Substitutions in an antibody Fv against a PEP-utilising enzyme mobile domain

The target is a PEP-utilising enzyme mobile domain-containing protein from the Parcubacteria group, possibly just one domain of it.

Target, whose residues carry no prefix: MIISGKVKIIRRQSDYYDITEEVIIVAKRTTPDIVVVMDKVLAIVTEVNSKLHHAAIISREYNKPLVMGVENATRKYKDGDIIFINIDKKIIC

Starting Fv, with heavy (H:) and light (L:) chains each numbered sequentially: VH: EVQLVESGGGLVQPGGSLRLSCAASGFPISSAIMHWVRQAPGKGLEWVASIFLSMDGTSYADSVKGRFTISADTSKNTAYLQMNSLRAEDTAVYYCARDQYKRRGDGGYLFQVLPYWGQGTLVTVSS VL: DIQMTQSPSSLSASVGDRVTITCRASQSRTYFYAWYQQKPGKAPKLLIYSATSLQSGVPSRFSGSRSGTDFTLTISSLQPEDFATYYCQQGGGIVLTFGQGTKVEIK

Co-folded model of the target and the binder:
Amino acid sequence: MIISGKVKIIRRQSDYYDITEEVIIVAKRTTPDIVVVMDKVLAIVTEVNSKLHHAAIISREYNKPLVMGVENATRKYKDGDIIFINIDKKIIC
Amino acid sequence: EVQLVESGGGLVQPGGSLRLSCAASGFPISSAIMHWVRQAPGKGLEWVASIFLSMDGTSYADSVKGRFTISADTSKNTAYLQMNSLRAEDTAVYYCARDQYKRRGDGGYLFQVLPYWGQGTLVTVSS
Amino acid sequence: DIQMTQSPSSLSASVGDRVTITCRASQSRTYFYAWYQQKPGKAPKLLIYSATSLQSGVPSRFSGSRSGTDFTLTISSLQPEDFATYYCQQGGGIVLTFGQGTKVEIK
Repeated sequence: MIISGKVKIIRRQSDYYDITEEVIIVAKRTTPDIVVVMDKVLAIVTEVNSKLHHAAIISREYNKPLVMGVENATRKYKDGDIIFINIDKKIIC
Repeated sequence: EVQLVESGGGLVQPGGSLRLSCAASGFPISSAIMHWVRQAPGKGLEWVASIFLSMDGTSYADSVKGRFTISADTSKNTAYLQMNSLRAEDTAVYYCARDQYKRRGDGGYLFQVLPYWGQGTLVTVSS
Repeated sequence: DIQMTQSPSSLSASVGDRVTITCRASQSRTYFYAWYQQKPGKAPKLLIYSATSLQSGVPSRFSGSRSGTDFTLTISSLQPEDFATYYCQQGGGIVLTFGQGTKVEIK
């Protein structure tokens, strides 16, 4: 499955509250406040790579696509970038 | 200059098969998103299938899933639509089209729109 | 599955009229909306991309607007060459969805 959307970099809790439209979340790790905006989350991309991590748990619970272990994702992408993700192959461009 | 030329249309009986070709020039299909869009006589446009080679991805409309296969041969710069188990409702002009995709990182942004279309090839499924 | 409901299905208008065509999407994507013009026997021609942006070479009498999931194509003063069928389109990932079309005919 390939999805597309606008990148929102999350570095701090206040960044979630800037979200006014559908986005792909890009963060080092997720925090619980993501659930407040989950209706606008198209997918989650994290730098951390653990199935026991918060992102893996909430992505399964809310049925949201997740790509973990994307090295330097928060420096590689910018707010407002439109990206494509092949969820099954874990390819991002 | 971007050009797309479809071929392979014709008359086929229900249950039959055809392979459509879309010969591309002016760009490498390996870096593009290619679509097939069809239009039944007197009807509107219907998206059929897409291929994004660099992302190793394909997608299909529900109406053709399991019957149609989109593919490409980068050495010939050609996309294909293999159509199996054809039905009367598959009768249409089939267009190939290229998405206006721009690479991230060069200041551009991605568009899911079709500025480039071929001339179309007619497929008729009839007894 | 994204659905596009386009209205009206047809309209009759005179040269010089202001024409408005509307599409409603079942889901919203800010940047993946387009409008196309198609004349008989020809491939569709892109008019508007990203809901409001005019494609190069398209006359300025064409404009697009968006309010939520509602998308509007406006022709400010209809010309003889504008009698055609118009389609809206939404995209997501590599999936596209077209509206049913609006035929603009001479009154």

Every structure and every effect on binding here is a computer prediction, not a measurement.

In the starting reference, H:Met55 of CDR-H2 lies against target Phe84, Ile85, Asn86, Ile91, Ile92 and Cys93, while the backbone of L:Gly93 in CDR-L3 hydrogen-bonds to Ser4. If H:Met55Trp/L:Gly93Ile were made, would binding suffer?

Yes, predicted binding suffers badly, and no reliable complex emerges. Both substitutions add bulk, so either could crowd the interface.

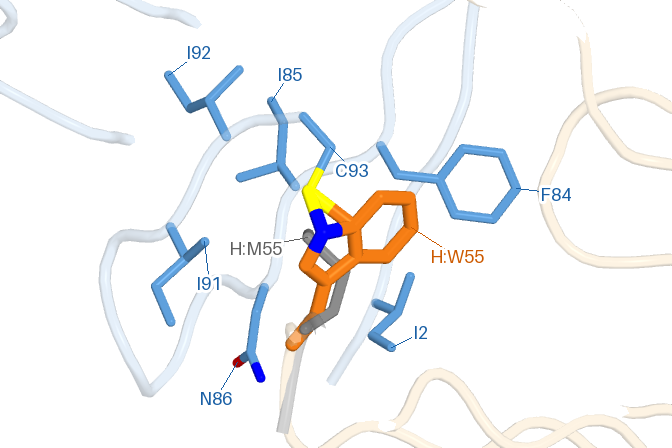
H:Met55Trp near Ile2, Phe84, Asn86 and Ile91, with the old side chain gray, the new one orange and target residues blue. Throughout, dashed lines are the polar contacts of just the one model drawn; the text goes by what most predictions agree on, which may be fewer bonds.

H:Met55 covers that largely hydrophobic patch, while L:Gly92 only grazes Ser4. Is H:Met55Ile/L:Gly92Tyr a gain, a loss or a wash?

A predicted gain, and this mutant becomes the reference. H:Ile55 keeps most of the patch and the backbone hydrogen bond to Asn86, and adds Ile2. L:Tyr92 reaches Ile3. Both plausibly bury more nonpolar surface, though the credit cannot be divided.

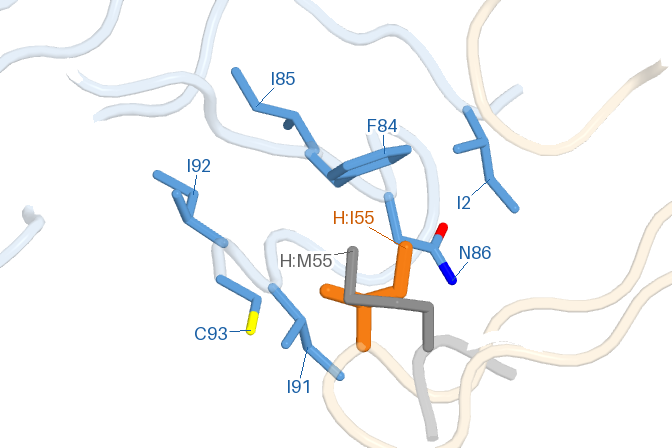
H:Met55Ile with target Ile2, Phe84, Asn86, Ile91 and Cys93.

In CDR-H2, H:Phe52 rests on Phe84 and Cys93, and H:Ser59 brushes Ile2. Is H:Phe52Ser/H:Ser59Gly predicted to strengthen or weaken binding?

To weaken it. Neither new residue keeps a steady contact. Losing the ring probably leaves the hydrophobic surface around Phe84 less covered, although the glycine may contribute.

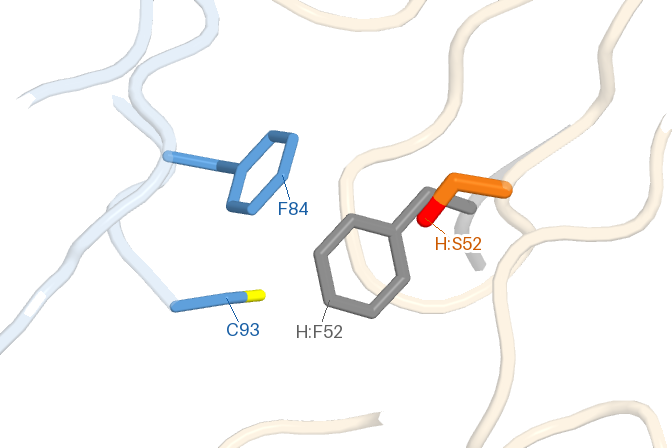
H:Phe52Ser with target Phe84 and Cys93.

Does H:Phe52Leu alone, replacing that same ring against Phe84 and Cys93, hold the target more tightly?

Seemingly not; the modelled grip loosens. Leucine still meets Phe84 but misses Cys93, and neighboring H:Ser54 loses Cys93 too. Hydrophobicity alone appears insufficient here, where a broad ring spans both residues.

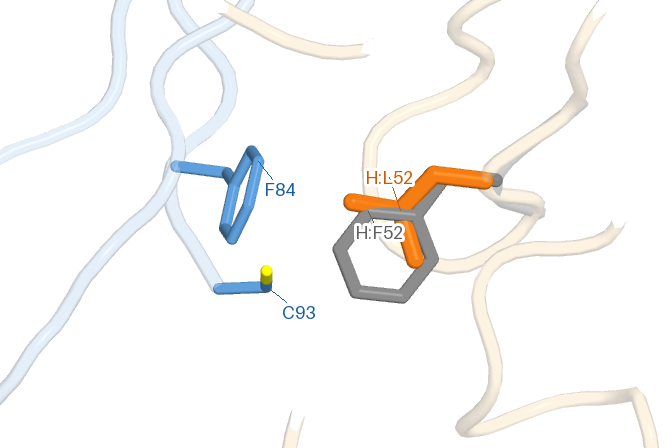
H:Phe52Leu with target Phe84 and Cys93.

H:Asp106 in CDR-H3 has no stable target contact, while L:Ile94 in CDR-L3 touches Ile2 and Phe84. Does H:Asp106Ser/L:Ile94Leu improve complementarity?

Yes, predicted binding improves, and both substitutions enter the reference. H:Ser106 stays off the target, and L:Leu94 keeps the same partners. Elsewhere, H:Tyr101 gains a hydrogen bond to the Cys93 backbone, H:Arg103 meets Tyr77, and L:Tyr92 meets Leu42. The benefit may be indirect, and either substitution could supply it.

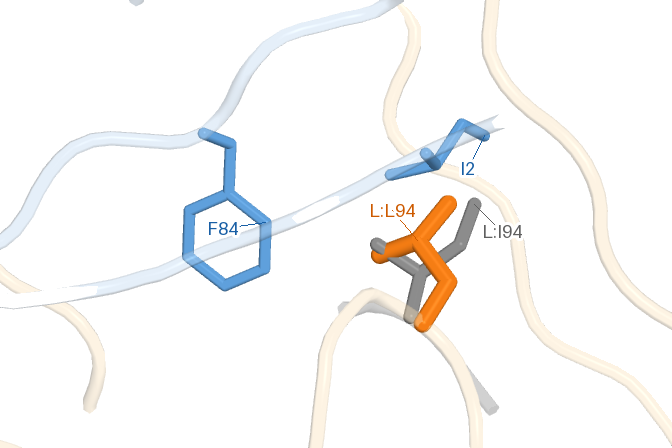
L:Ile94Leu with target Ile2 and Phe84.

H:Ile55 now nestles among Ile2, Phe84, Asn86, Ile91, Ile92 and Cys93. May I ask whether H:Ile55Glu is bad news for binding?

Yes, the prediction is very bad news, with no dependable docking arrangement. A carboxylate in this mostly nonpolar patch would probably give up its water with little to compensate.

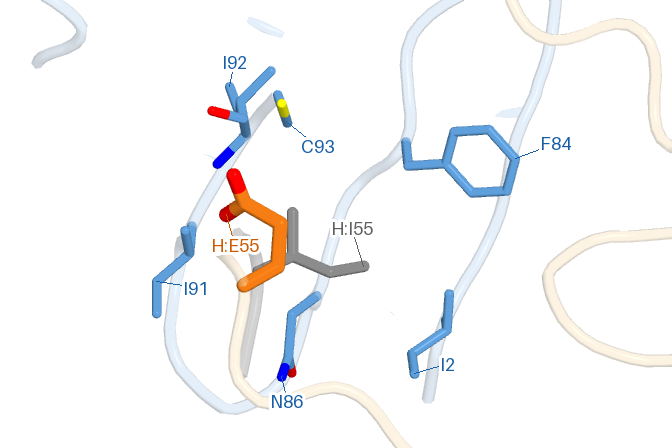
H:Ile55Glu laid onto the reference pose, with target Ile2, Phe84, Asn86 and Ile91.

H:Thr58 in CDR-H2 skims Ile2, and L:Ser28 in CDR-L1 skims Glu22. If H:Thr58Gln/L:Ser28Gly were made, would binding suffer?

No, it is predicted to hold about steady, and the reference stays. The new residues make equally faint contacts, suggesting that these rim positions contribute little.

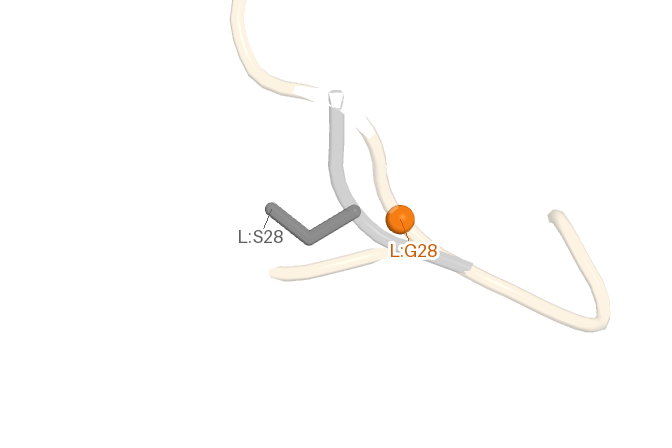
L:Ser28Gly, with no target residue close enough to be drawn.

H:Gly57 in CDR-H2 sits just within reach of Ile2 and Asn86. L:Tyr31 in CDR-L1 leans on Lys6 and Glu21 and hydrogen-bonds to the backbones of Lys6 and Glu22. Is H:Gly57Pro/L:Tyr31Phe a gain, a loss or a wash?

A large predicted loss, leaving no trustworthy structure of the complex. Phenylalanine lacks the hydroxyl for those bonds, and proline may distort the loop carrying H:Ile55.

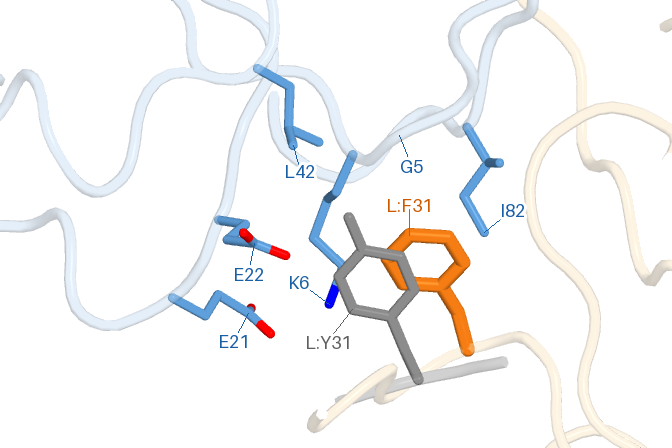
L:Tyr31Phe with target Gly5, Lys6, Glu21 and Glu22.

L:Tyr31 has those same bonds at stake, while H:Lys102 in CDR-H3 only grazes Ile82. Is H:Lys102Ile/L:Tyr31Phe predicted to strengthen or weaken binding?

To weaken it. H:Ile102 finds no lasting partner, and L:Phe31 touches only Gly5. The missing hydroxyl is a plausible cause, though it is not tested alone. Since this mutant still docks, proline probably deepened the previous loss.

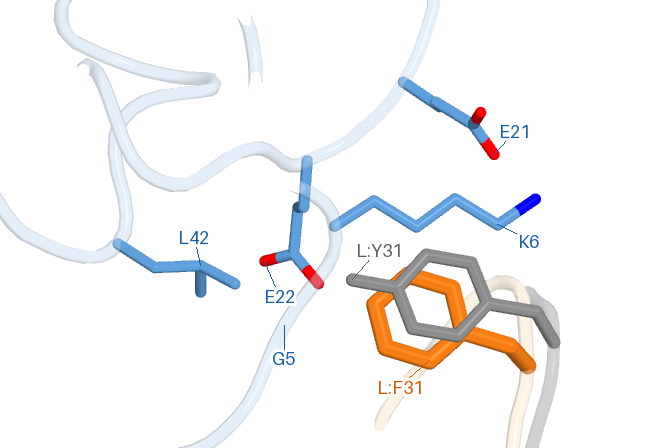
L:Tyr31Phe with target Gly5, Lys6, Glu21 and Glu22.

H:Tyr101 in CDR-H3 lies on Ile82 and Phe84 and hydrogen-bonds to the backbones of Ile82 and Cys93. L:Tyr92 touches Ile3 and Leu42. Does H:Tyr101Phe/L:Tyr92Leu hold the target more tightly?

Seemingly not; its predicted grip loosens. H:Phe101 loses steady contact altogether, and L:Leu92 merely brushes Ser4. The hydroxyl of H:Tyr101 may anchor its ring, but the two losses cannot be separated.

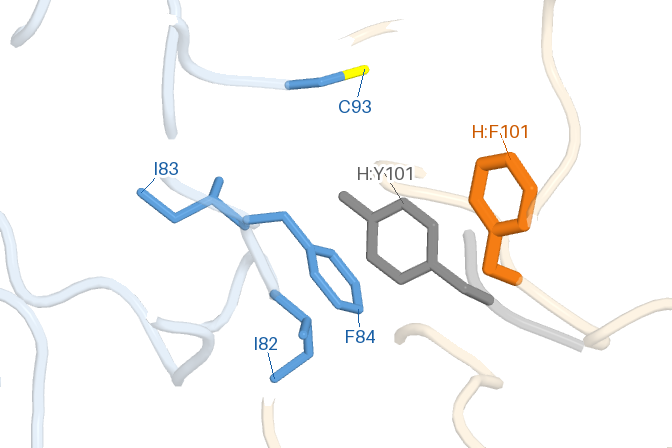
H:Tyr101Phe with target Ile82, Phe84 and Cys93.

H:Asp56 in CDR-H2 forms a salt bridge with Lys89 and a backbone hydrogen bond to Asn86, and L:Gly93 bonds to Ser4. Does H:Asp56Glu/L:Gly93Arg improve complementarity?

No, predicted binding worsens sharply. Those bonds all survive, and the longer side chains add contacts, H:Glu56 with Ile91 and L:Arg93 with Ile3. However, H:Tyr101 loses Ile82, and H:Ile55 no longer rests against Asn86. The extra length may push the core out of register.

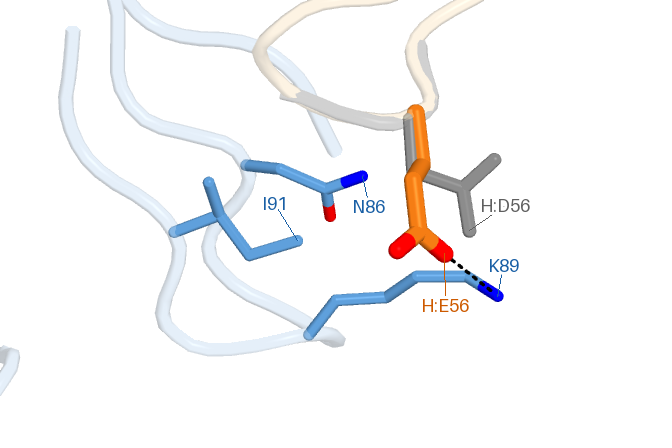
H:Asp56Glu with target Asn86, Lys89 and Ile91.

H:Gln112 in CDR-H3 sits against Phe84. Might H:Gln112Leu be bad news for binding?

No, it is predicted to be good news, and this mutant becomes the reference. Leucine keeps the contact, and its nonpolar side chain probably suits the ring better than an amide does. H:Tyr109 also gains contacts with Lys6 and Glu21, while L:Arg29 loses its salt bridge to Glu22.

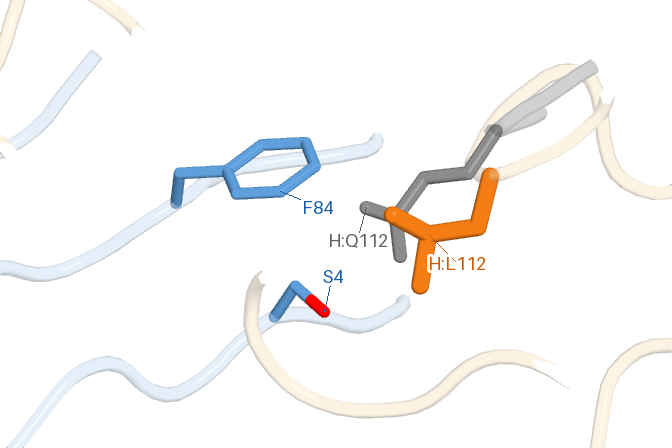
H:Gln112Leu with target Ser4 and Phe84.

H:Arg103 in CDR-H3 lies along Tyr77 and Asp81 and shares a backbone-to-backbone hydrogen bond with Ile82. If H:Arg103Asn were made, would binding suffer?

No, predicted binding is about level, so the reference stands. Asparagine makes no steady contact, but H:Arg104 takes over both Tyr77 and the bond to Ile82. That handover probably cushions the change.

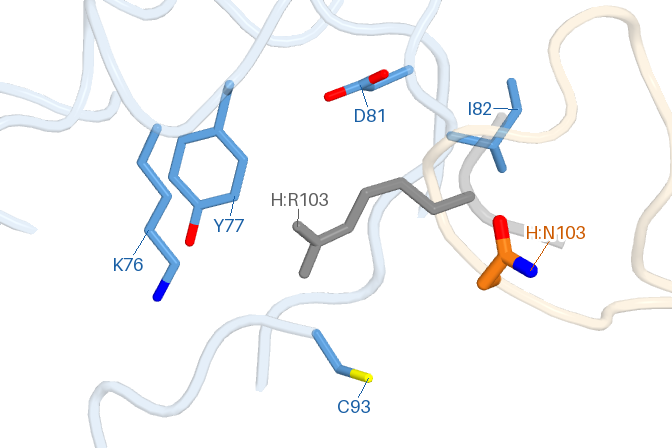
H:Arg103Asn with target Tyr77, Asp81 and Ile82.

H:Tyr109 in CDR-H3 rests on Lys6 and Glu21 and hydrogen-bonds to the latter. Is H:Tyr109Asn a gain, a loss or a wash?

A predicted loss. The shorter asparagine falls out of contact, and H:Tyr101 loses both hydrogen bonds to the target backbone, although L:Arg29 regains Glu22. The ring at 109 may help brace the whole loop.

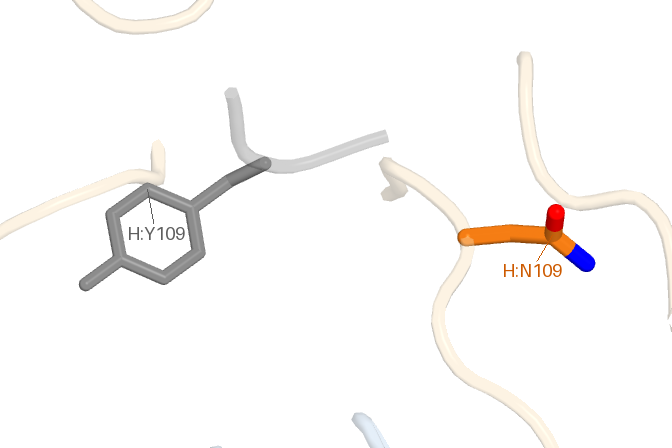
H:Tyr109Asn, with the old binder laid onto the new pose and no target residue close enough to be drawn.

H:Ile55 still fills the patch from Ile2 to Cys93, with its backbone bonded to Asn86. Is H:Ile55Phe predicted to strengthen or weaken binding?

To weaken it greatly. Phenylalanine touches all the same residues plus Ile85, but the bond to Asn86 disappears, H:Ser54 leaves Cys93, and H:Tyr101 leaves Ile82. The ring seems too bulky to let its neighbors settle, which would also fit the earlier tryptophan mutant.

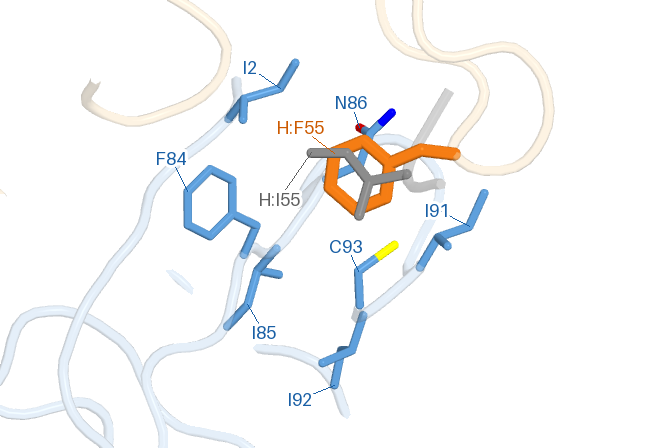
H:Ile55Phe with target Ile2, Phe84, Ile85, Asn86 and Ile91.

H:Gly57 lies at the fringe of Ile2 and Asn86, while H:Arg103 engages Tyr77, Asp81 and Ile82. Does H:Gly57Gln/H:Arg103Tyr hold the target more tightly?

Seemingly not; the predicted grip is far weaker, and no convincing complex forms. Position 103 tolerated asparagine, whereas both mutants replacing H:Gly57 fare very poorly. The loop may need glycine's flexibility, though a bulky tyrosine at 103 could also be responsible.

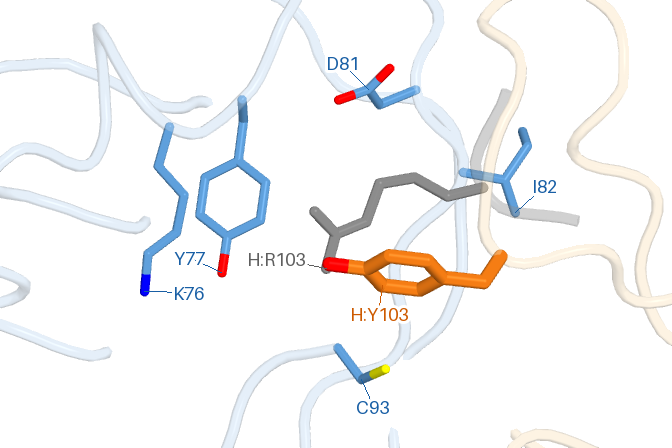
H:Arg103Tyr laid onto the reference pose, with target Tyr77, Asp81 and Ile82.

H:Arg103 has those same partners, and L:Gly93 contributes only its backbone bond to Ser4. Does H:Arg103Gln/L:Gly93Asn improve complementarity?

No, predicted binding is much worse. H:Gln103 loses contact, while L:Asn93 adds hydrogen bonds to Ser4 and touches Ile2 and Ile3. Meanwhile H:Ile55 loses Phe84 and H:Tyr101 loses Ile82. As with arginine, a side chain at light-chain position 93 may gain local contacts at the core's expense, though it is never tested alone.

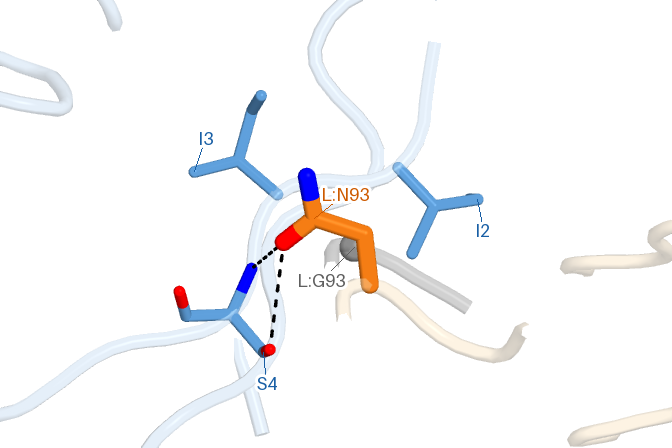
L:Gly93Asn with target Ile2, Ile3 and Ser4.

H:Ile55 keeps its hydrophobic contacts and its bond to Asn86, while L:Tyr92 by now only grazes Ser4. Would H:Ile55Pro/L:Tyr92Ala be bad news for binding?

Yes, very bad news in the prediction, which yields no credible bound arrangement. Proline has no backbone NH and restricts loop shape, making it the likelier cause, but the alanine is not cleared.

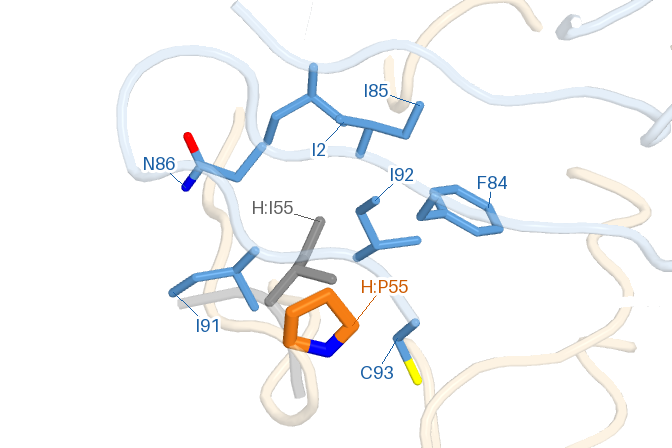
H:Ile55Pro laid onto the reference pose, with target Ile2, Phe84, Asn86 and Ile91.

The best design overall carries H:Met55Ile/H:Asp106Ser/H:Gln112Leu/L:Gly92Tyr/L:Ile94Leu. It is predicted to bind far better than the starting Fv, with a confidently modelled interface.

Its sequence: VH: EVQLVESGGGLVQPGGSLRLSCAASGFPISSAIMHWVRQAPGKGLEWVASIFLSIDGTSYADSVKGRFTISADTSKNTAYLQMNSLRAEDTAVYYCARDQYKRRGSGGYLFLVLPYWGQGTLVTVSS VL: DIQMTQSPSSLSASVGDRVTITCRASQSRTYFYAWYQQKPGKAPKLLIYSATSLQSGVPSRFSGSRSGTDFTLTISSLQPEDFATYYCQQGYGLVLTFGQGTKVEIK

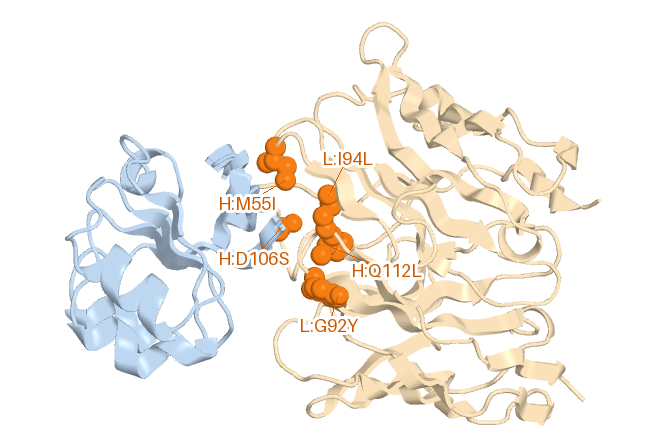
The whole final complex, with the target pale blue, the binder pale orange and side chains that differ from the start as orange spheres.

What does this target want from a binder? The predictions favor a closely fitted hydrophobic cover over Phe84 and nearby Ile2, Ile82, Ile91 and Cys93. That means a medium-sized nonpolar residue at H:55, with isoleucine in the best design, an aromatic ring at H:52 and leucine at H:112. H:Ile33, H:Phe111 and L:Leu94 complete the cover.

Around it, the predictions favor tyrosines that can both pack and hydrogen-bond, H:Tyr101 against the Ile82 and Cys93 backbones and H:Tyr109 against Glu21, and they give reason to keep L:Tyr31. H:Asp56 and H:Arg104 supply the opposite charges to Lys89 and Asp81. Positions H:58 and L:28 look tolerant, and H:103 accepts at least asparagine.

The predictions disfavor charge or large rings at H:55 and smaller side chains at H:52 or H:109. On the weaker evidence of paired substitutions, they also disfavor proline in CDR-H2 and replacing H:Gly57 or L:Gly93. Extra local contacts do not appear to pay when they unseat H:Ile55 or H:Tyr101.